Side-chain replacements in a minibinder against bacterial guanylate kinase

The target, a bacterial guanylate kinase: MKNFFIISGSSGSGKTTLLELLSRDLNMDISVSCTTRNKRKYEIDGVHYSFISEKKFQDMINENKFLEYENVHGDLYGTPLDSLKGYLEENKSLFLELDVKGALSLKKIYPSNTISIFLSPPNLDELRKRLVNRSTESEQEIEKRLSRFEQEDNLKKEFDYTLINDNFETTFEVLKKMIISFKEKD

The starting design, a minibinder of 68 residues: RRALTPDAERLLEFLERYLRRSPELGVSDAEVDAFRDAAARGGSDSDSVKEAFQRFLRRHDARRARRR

Predicted structure:
């Protein structure tokens, strides 16, 4: 039984939007990360994030309760391990949006229950064009994103599958077929 | 309003079709029209359309949670 479907890829790949649609079409949950940042007006605790205190987050770190965690601009984000065990026990499937490091960690812990998928832009030049055209970031920020992507792209061989993410609708349909095929084999 | 890029236009059209074809989501045609208008105002690229869609879903999910 494949329980964990990991989607990784660079910023701007549309992973979050893809997963929101796939989650609805396939009646699958998306992993809810813990965060220490304040909830925004339209967010729902337990749906978009599990909003917890810094003290609680640190307690969970000390108790080894995270698969992975990261500090992003002073706010902590992490994937709780206990949420994963329930899906194994109930024989249910779960989407996870993880960076490459988190994806490899989860695949190492549950190798027979996990499918890892990397979403790649058609090429680096196309990614650069997309980031430049957004016009909301400095050249330095764009270079940092491209450098991080190159590092992550070098690790795509470690993933079970790599998909070229050129057209959102095509990527959505390919992912949907792929996931259905794994669920039907069970 | 700035013109959407071709990729942004294709994405917006797909998301509109998706919302209209999924009656179990409980999204009215008027709400889809409001989403389309908000997405067209937000910016010209695919990322702006994705952000508008996520804000739309968050508001929609919040309204459904209150009615339960």
């Amino acid at each position: 039984m494949k329980n964990f479907f990991i989607i990784s890829g660079s910023s701007g790949s549309g992973k979050t939007t893809l997963l929101e649609l796939l989650s609805r079409d396939l009646n699958m949950d998306i992993s809810v990360s813990c965060t220490t940042r304040n909830k925004r007006k339209y967010e729902i605790d337990g749906v978009h994030y599990s909003f917890i205190s810094e003290k609680k987050f640190q307690d969970m770190i000390n108790e080894n309760k995270f698969l992975e965690y990261e500090n992003v601009h002073g706010d902590l984000y992490g994937t709780p391990l206990d949420s994963l065990k329930g899906y194994l026990e109930e024989n249910k499937s779960l989407f996870l949006e993880l960076d490459v490091k988190g994806a490899l960690s989860l695949k190492k812990i549950y190798p027979s229950n996990t499918i890892s998928i990397f979403l790649s832009p058609p090429n680096l030049d196309e990614l650069r064009k997309r980031l430049v055209n957004r016009s909301t970031e400095s050249e330095q920020e764009i270079e940092k994103r491209l450098s991080r992507f190159e590092q992550e792209d070098n690790l795509k061989k470690e993933f079970d599958y790599t998909l070229i993410n050129d057209n959102f609708e095509t990527t959505f349909e390919v992912l949907k077929k792929m996931i259905i095929s794994f669920k039907e084999k069970d | 309003r700035r013109a959407l890029t071709p990729d942004a236009e294709r994405l917006l059209e797909f998301l509109e079709r998706y919302l209209r074809r999924s009656p179990e989501l409980g999204v009215s045609d008027a709400e889809v029209d409001a989403f389309r208008d908000a997405a067209a105002r937000g910016g010209s690229d695919s990322d702006s359309v994705k952000e508008a869609f996520q804000r739309f879903l968050r508001r929609h999910d919040a309204r459904r949670a209150r009615r339960r």

The site centers on a target helix bearing T16, T17, E20, L21, R24 and D25, and a second bearing F168, E169 and F172. The target's G12, G14, H48 and R134 lie around them. The binder covers this surface with its first helix, which supplies L11, F14, R17 and Y18, and its third, which runs through D47, K50, F53, Q54, L57, R58 and D61. All structures and outcomes here are computed predictions of binding, and none has been measured.

The first step pairs Y18S with A62L, and the design scores far below the start. In the binder's first helix, Y18 lies against the target's L21 and D25, hydrogen bonding to the backbone of one and to the side chain of the other. Binder A62 only grazes the target's Y42 and I44. The variant has no reliable modelled pose. Losing the aromatic ring is a plausible cause, but the two replacements cannot be separated, and neither is kept.

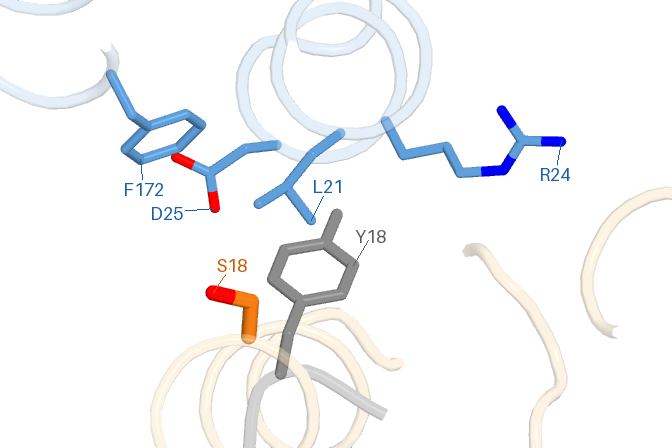
Y18S near target L21, R24, D25 and F172, with the old side chain gray, the new one orange and target residues blue. Dashes in these pictures mark polar contacts in a single prediction; a bond that most other predictions lack is treated as absent in the text.

L57Q, in the third helix, is computed to be strongly unfavorable. The leucine rests against the target's E20 and R24, whose charged tips sit on carbon stems that can shelter a nonpolar neighbor. With glutamine, the model cannot place the binder with confidence, suggesting that a polar amide suits those stems poorly. Leucine stays.

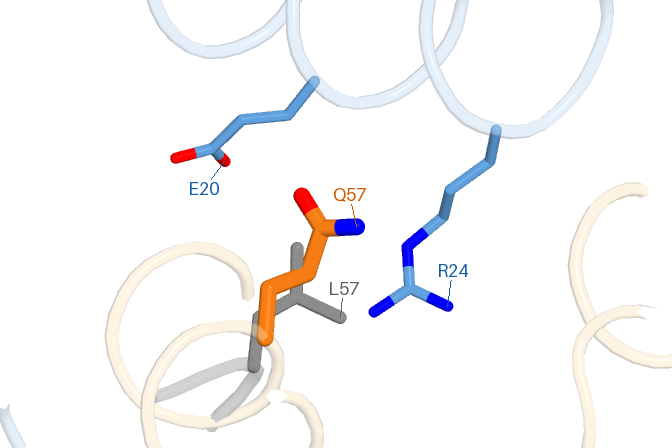
L57Q with target E20 and R24.

With Q54L, one turn earlier in that helix, predicted affinity rises. Glutamine touches the target's T16 and hydrogen bonds to T17. Leucine gives up the bond but packs against both T16 and E20. A threonine methyl group and a glutamate stem offer nonpolar surface, and covering it is probably worth more than a hydrogen bond that water could also supply. This becomes the best design so far.

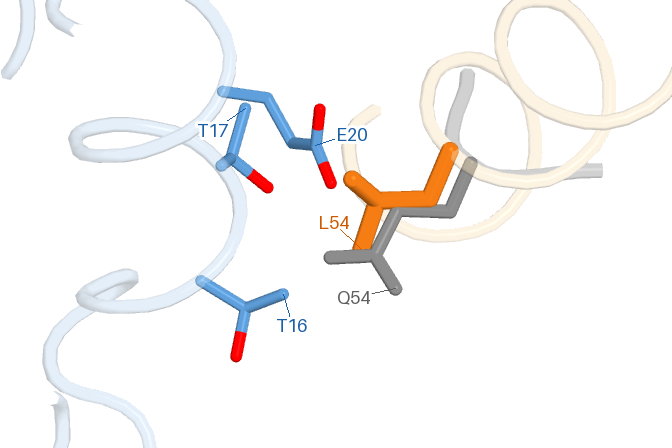
Q54L with target T16, T17 and E20.

The next step, Y18W, is expected to help. Tryptophan drops the tyrosine's bond to the target's L21 backbone, but it still packs against L21 and D25, still hydrogen bonds to D25, and now reaches R24. The broader ring may cover this patch more fully. W18 is carried forward with L54.

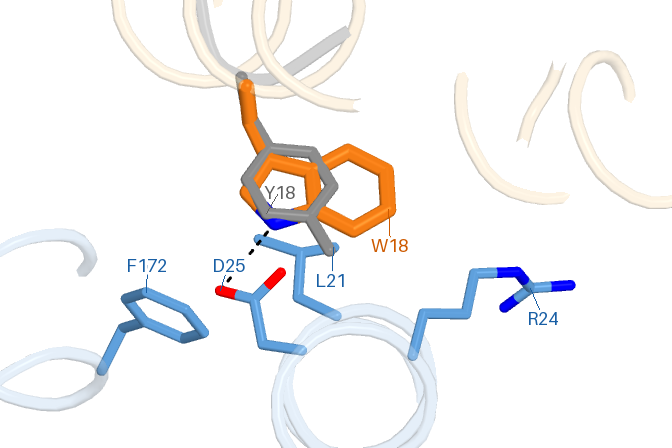
Y18W with target L21, R24, D25 and F172.

L25E, in the loop after the first helix, leaves predicted affinity about unchanged. Leucine only brushes the target's R24, whereas glutamate packs against it and forms a salt bridge. Meanwhile, binder D61 comes close to the like-charged target E20. That repulsion, or the cost of drawing charges out of water, may cancel the gain. The replacement is not kept.

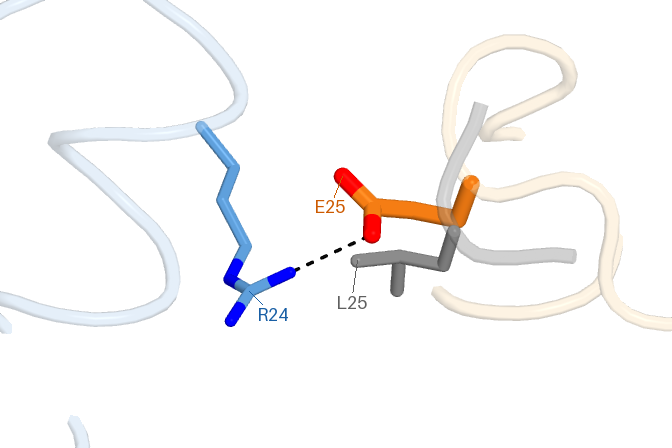
L25E with target R24.

S22M and F53D together score far below the best design so far. The binder's loop residue S22 hardly meets the target's D25, while F53, in the third helix, sits on T17 and L21. No dependable pose emerges for the variant. Putting a short, charged side chain on that largely nonpolar surface is the likelier problem, though this step cannot clear the methionine. Both are discarded.

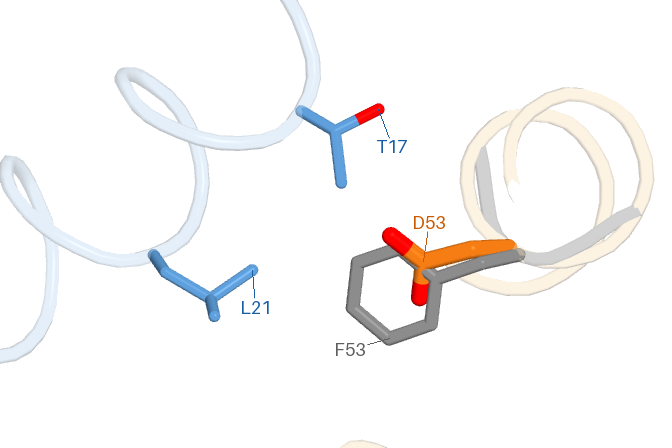
F53D with target T17 and L21, the variant laid onto the earlier design's pose.

L57Q is tried again, now alongside L54 and W18, and predicted affinity falls, though less steeply than before. This time there is a pose to inspect. Where leucine packs against the target's E20 and R24, glutamine makes only glancing contact with R24. This supports the idea that the position needs nonpolar packing despite its charged neighbors, and L57 remains.

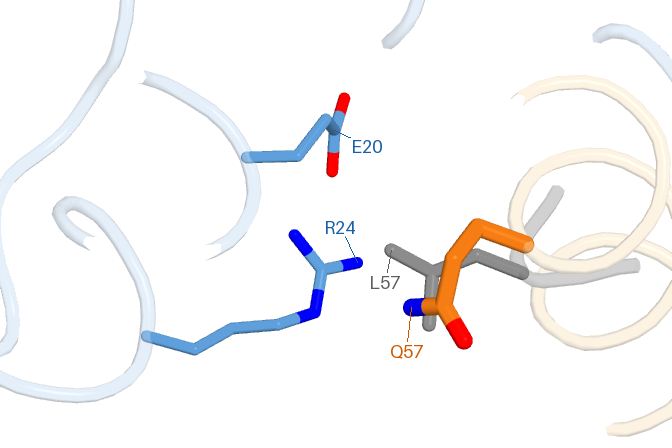
L57Q with target E20 and R24.

The combination of S22R and K50R is computed to be favorable. R22 turns the serine's marginal contact with the target's D25 into a salt bridge, although it also approaches the positive K176. In the third helix, K50 lies against the target's G14, T17 and F168. Arginine keeps G14 and T17, leaves F168, and hydrogen bonds to the backbone of G12, a natural partner for its guanidinium group. Binder W18 also gains packing against the target's F172. Either replacement could account for the improvement, and both enter the best design so far.

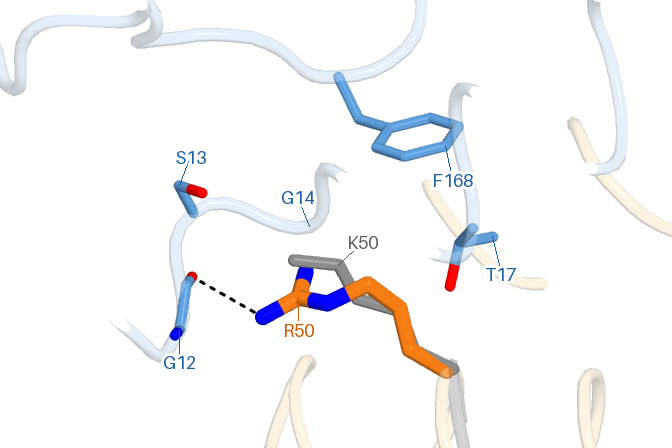
K50R with target G12, S13, G14, T17 and F168.

D47E makes little difference to predicted binding. The aspartate, in the third helix, forms a salt bridge with the target's R134. Glutamate has the same charge and one more carbon, yet holds no consistent contact with the target. The bridge therefore seems to contribute little. D47 is retained.

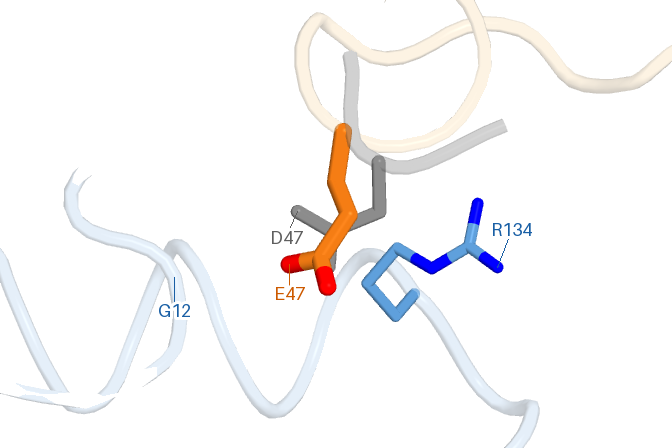
D47E with target G12 and R134.

F53E, made alone, is expected to hurt badly. Glutamate still touches the target's L21 but loses the phenylalanine's contact with T17, and the binder's F14 and L15 both come away from L21. Binder R58 picks up salt bridges to the target's E20 and E43, while D61 nears the like-charged E20. A charge at this spot appears to disrupt the whole nonpolar cluster, at a cost the new bridges do not repay. That would also fit the earlier result with aspartate. F53 stays.

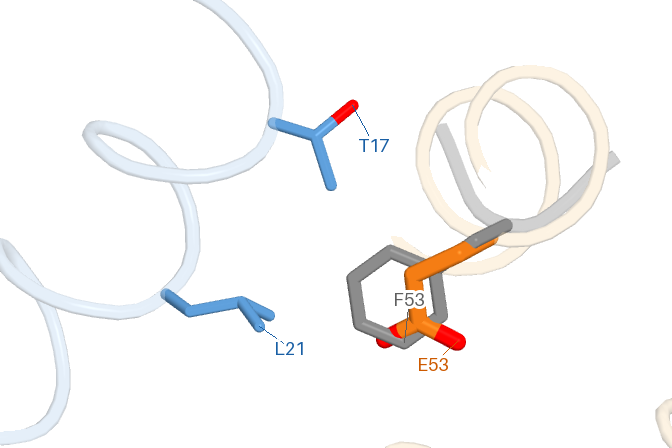
F53E with target T17 and L21.

R59V scores about level with the best design so far. The arginine, late in the third helix, leans on the ring of the target's Y42, and the shorter valine finds no lasting contact. This peripheral packing looks dispensable, but removing it gains nothing, so the design is unchanged.

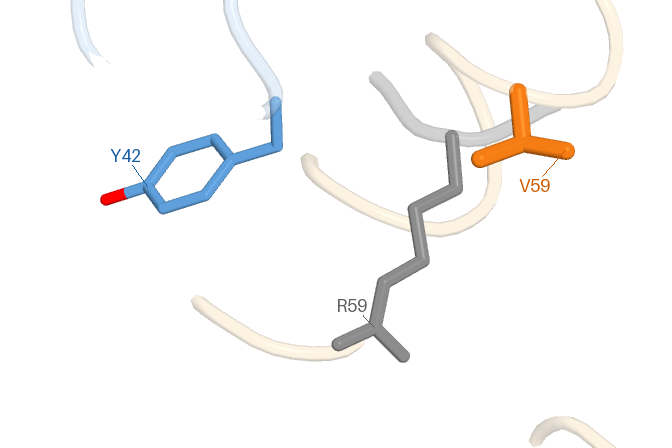
R59V with target Y42.

With W18V, predicted affinity falls sharply. Tryptophan spans the target's L21, R24, D25 and F172 and hydrogen bonds to D25, while valine scarcely reaches L21. Binder F14 also loses its packing on L21, and R58 loses the target's Y42. Being nonpolar is evidently not enough: a small branched side chain probably leaves too much of the patch uncovered. Valine is rejected.

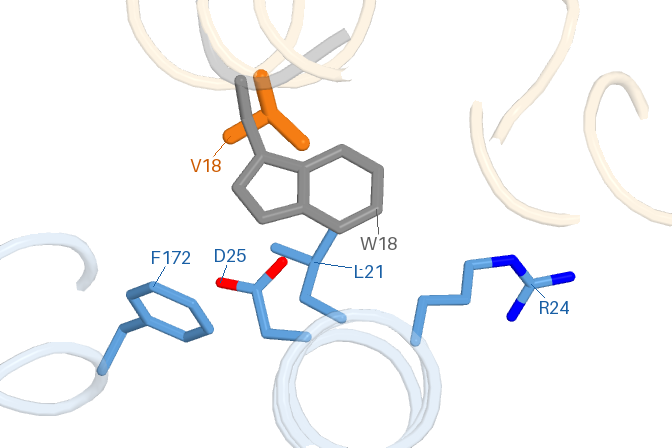
W18V with target L21, R24, D25 and F172.

W18F is computed to be roughly neutral. Phenylalanine keeps the packing against the target's L21, D25 and F172, without the R24 contact or the hydrogen bond, and binder L54 slips off the target's T17. Set beside valine, this suggests that a large aromatic ring matters more than the bond. It also means the contacts do not fully explain tryptophan's earlier advantage over tyrosine. W18 is kept.

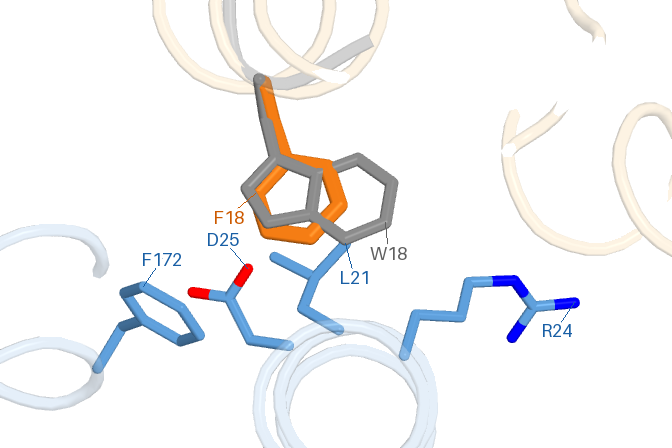
W18F with target L21, R24, D25 and F172.

D47Q and R58T together leave predicted affinity much where it was. Q47 gives up the salt bridge and only skims the target's G12 and R134. R58 packs against the target's Y42 and H48, while threonine keeps Y42 and hydrogen bonds to H48. Binder R59 loses its own contact with Y42. Both positions appear tolerant, although opposing effects could be hidden in the pair. Neither replacement is adopted.

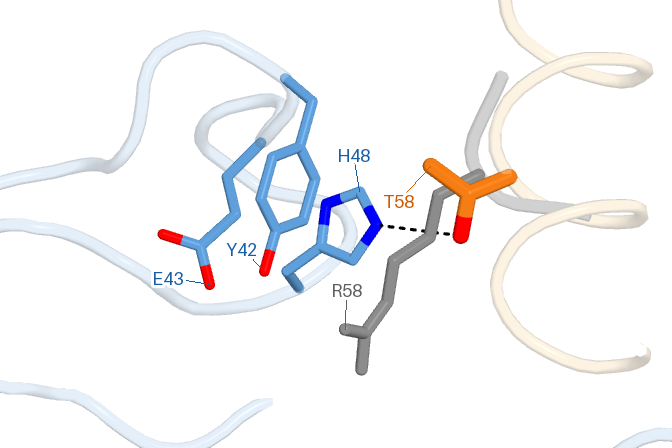
R58T with target Y42, E43 and H48.

R59W is expected neither to help nor to hurt. Tryptophan could in principle stack on the target's Y42, but it makes no stable contact in place of the arginine's, and binder L54 loses its touch on the target's T17. Extra bulk seems of no use where it does not settle against the target, and R59 stays.

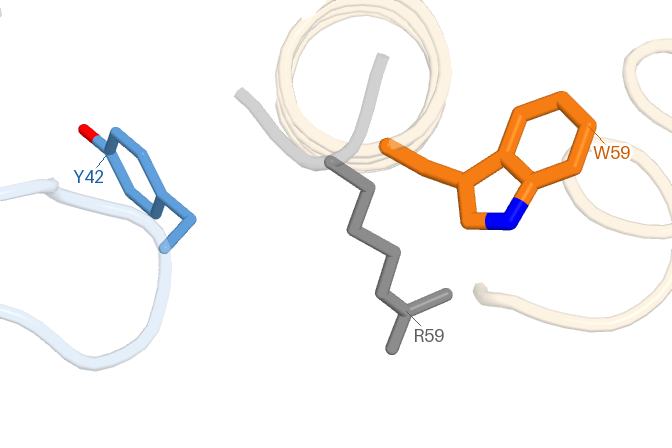
R59W with target Y42.

R59Q also scores about the same as the best design so far. Glutamine packs against the target's Y42 as arginine does, without the charge. Since predicted binding holds whether this contact is kept or lost, position 59 seems to matter little, and the replacement is not taken up.

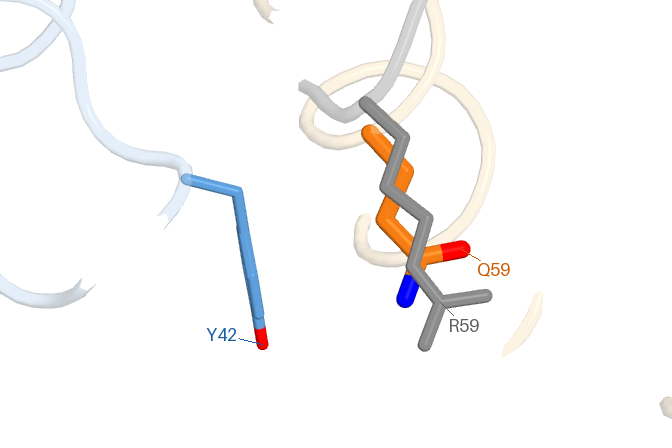
R59Q with target Y42.

The best design overall carries Y18W, S22R, K50R and Q54L. It scores far above the start, and its interface is predicted with confidence.

Its sequence: RRALTPDAERLLEFLERWLRRRPELGVSDAEVDAFRDAAARGGSDSDSVREAFLRFLRRHDARRARRR

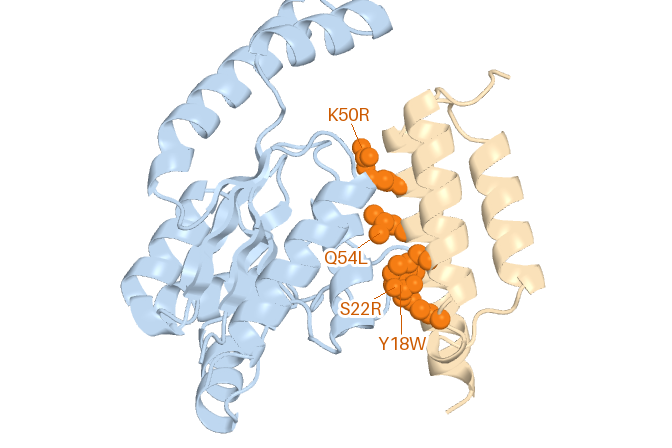
The final complex, with the target pale blue, the binder pale orange and the side chains that differ from the start as orange spheres.

For this target, the predictions favor a binder that covers L21 and its surroundings with large nonpolar side chains. That means an aromatic ring at binder position 18, either tryptophan or phenylalanine, and phenylalanine at 53. Leucines at 54 and 57 suit the nonpolar parts of the target's T16, T17, E20 and R24. Binder L11, F14 and L15 complete this surface in the model, though they were never varied.

Around that core, the predictions favor arginines at 22 and 50 as a pair, facing the target's D25 and the backbone of G12. Binder positions 25, 47, 58 and 59 appear more forgiving, and making or breaking a peripheral salt bridge changes predicted affinity little. The choices to avoid, by these predictions, are a small side chain at 18, an acidic one at 53, and glutamine in place of leucine at 54 or 57.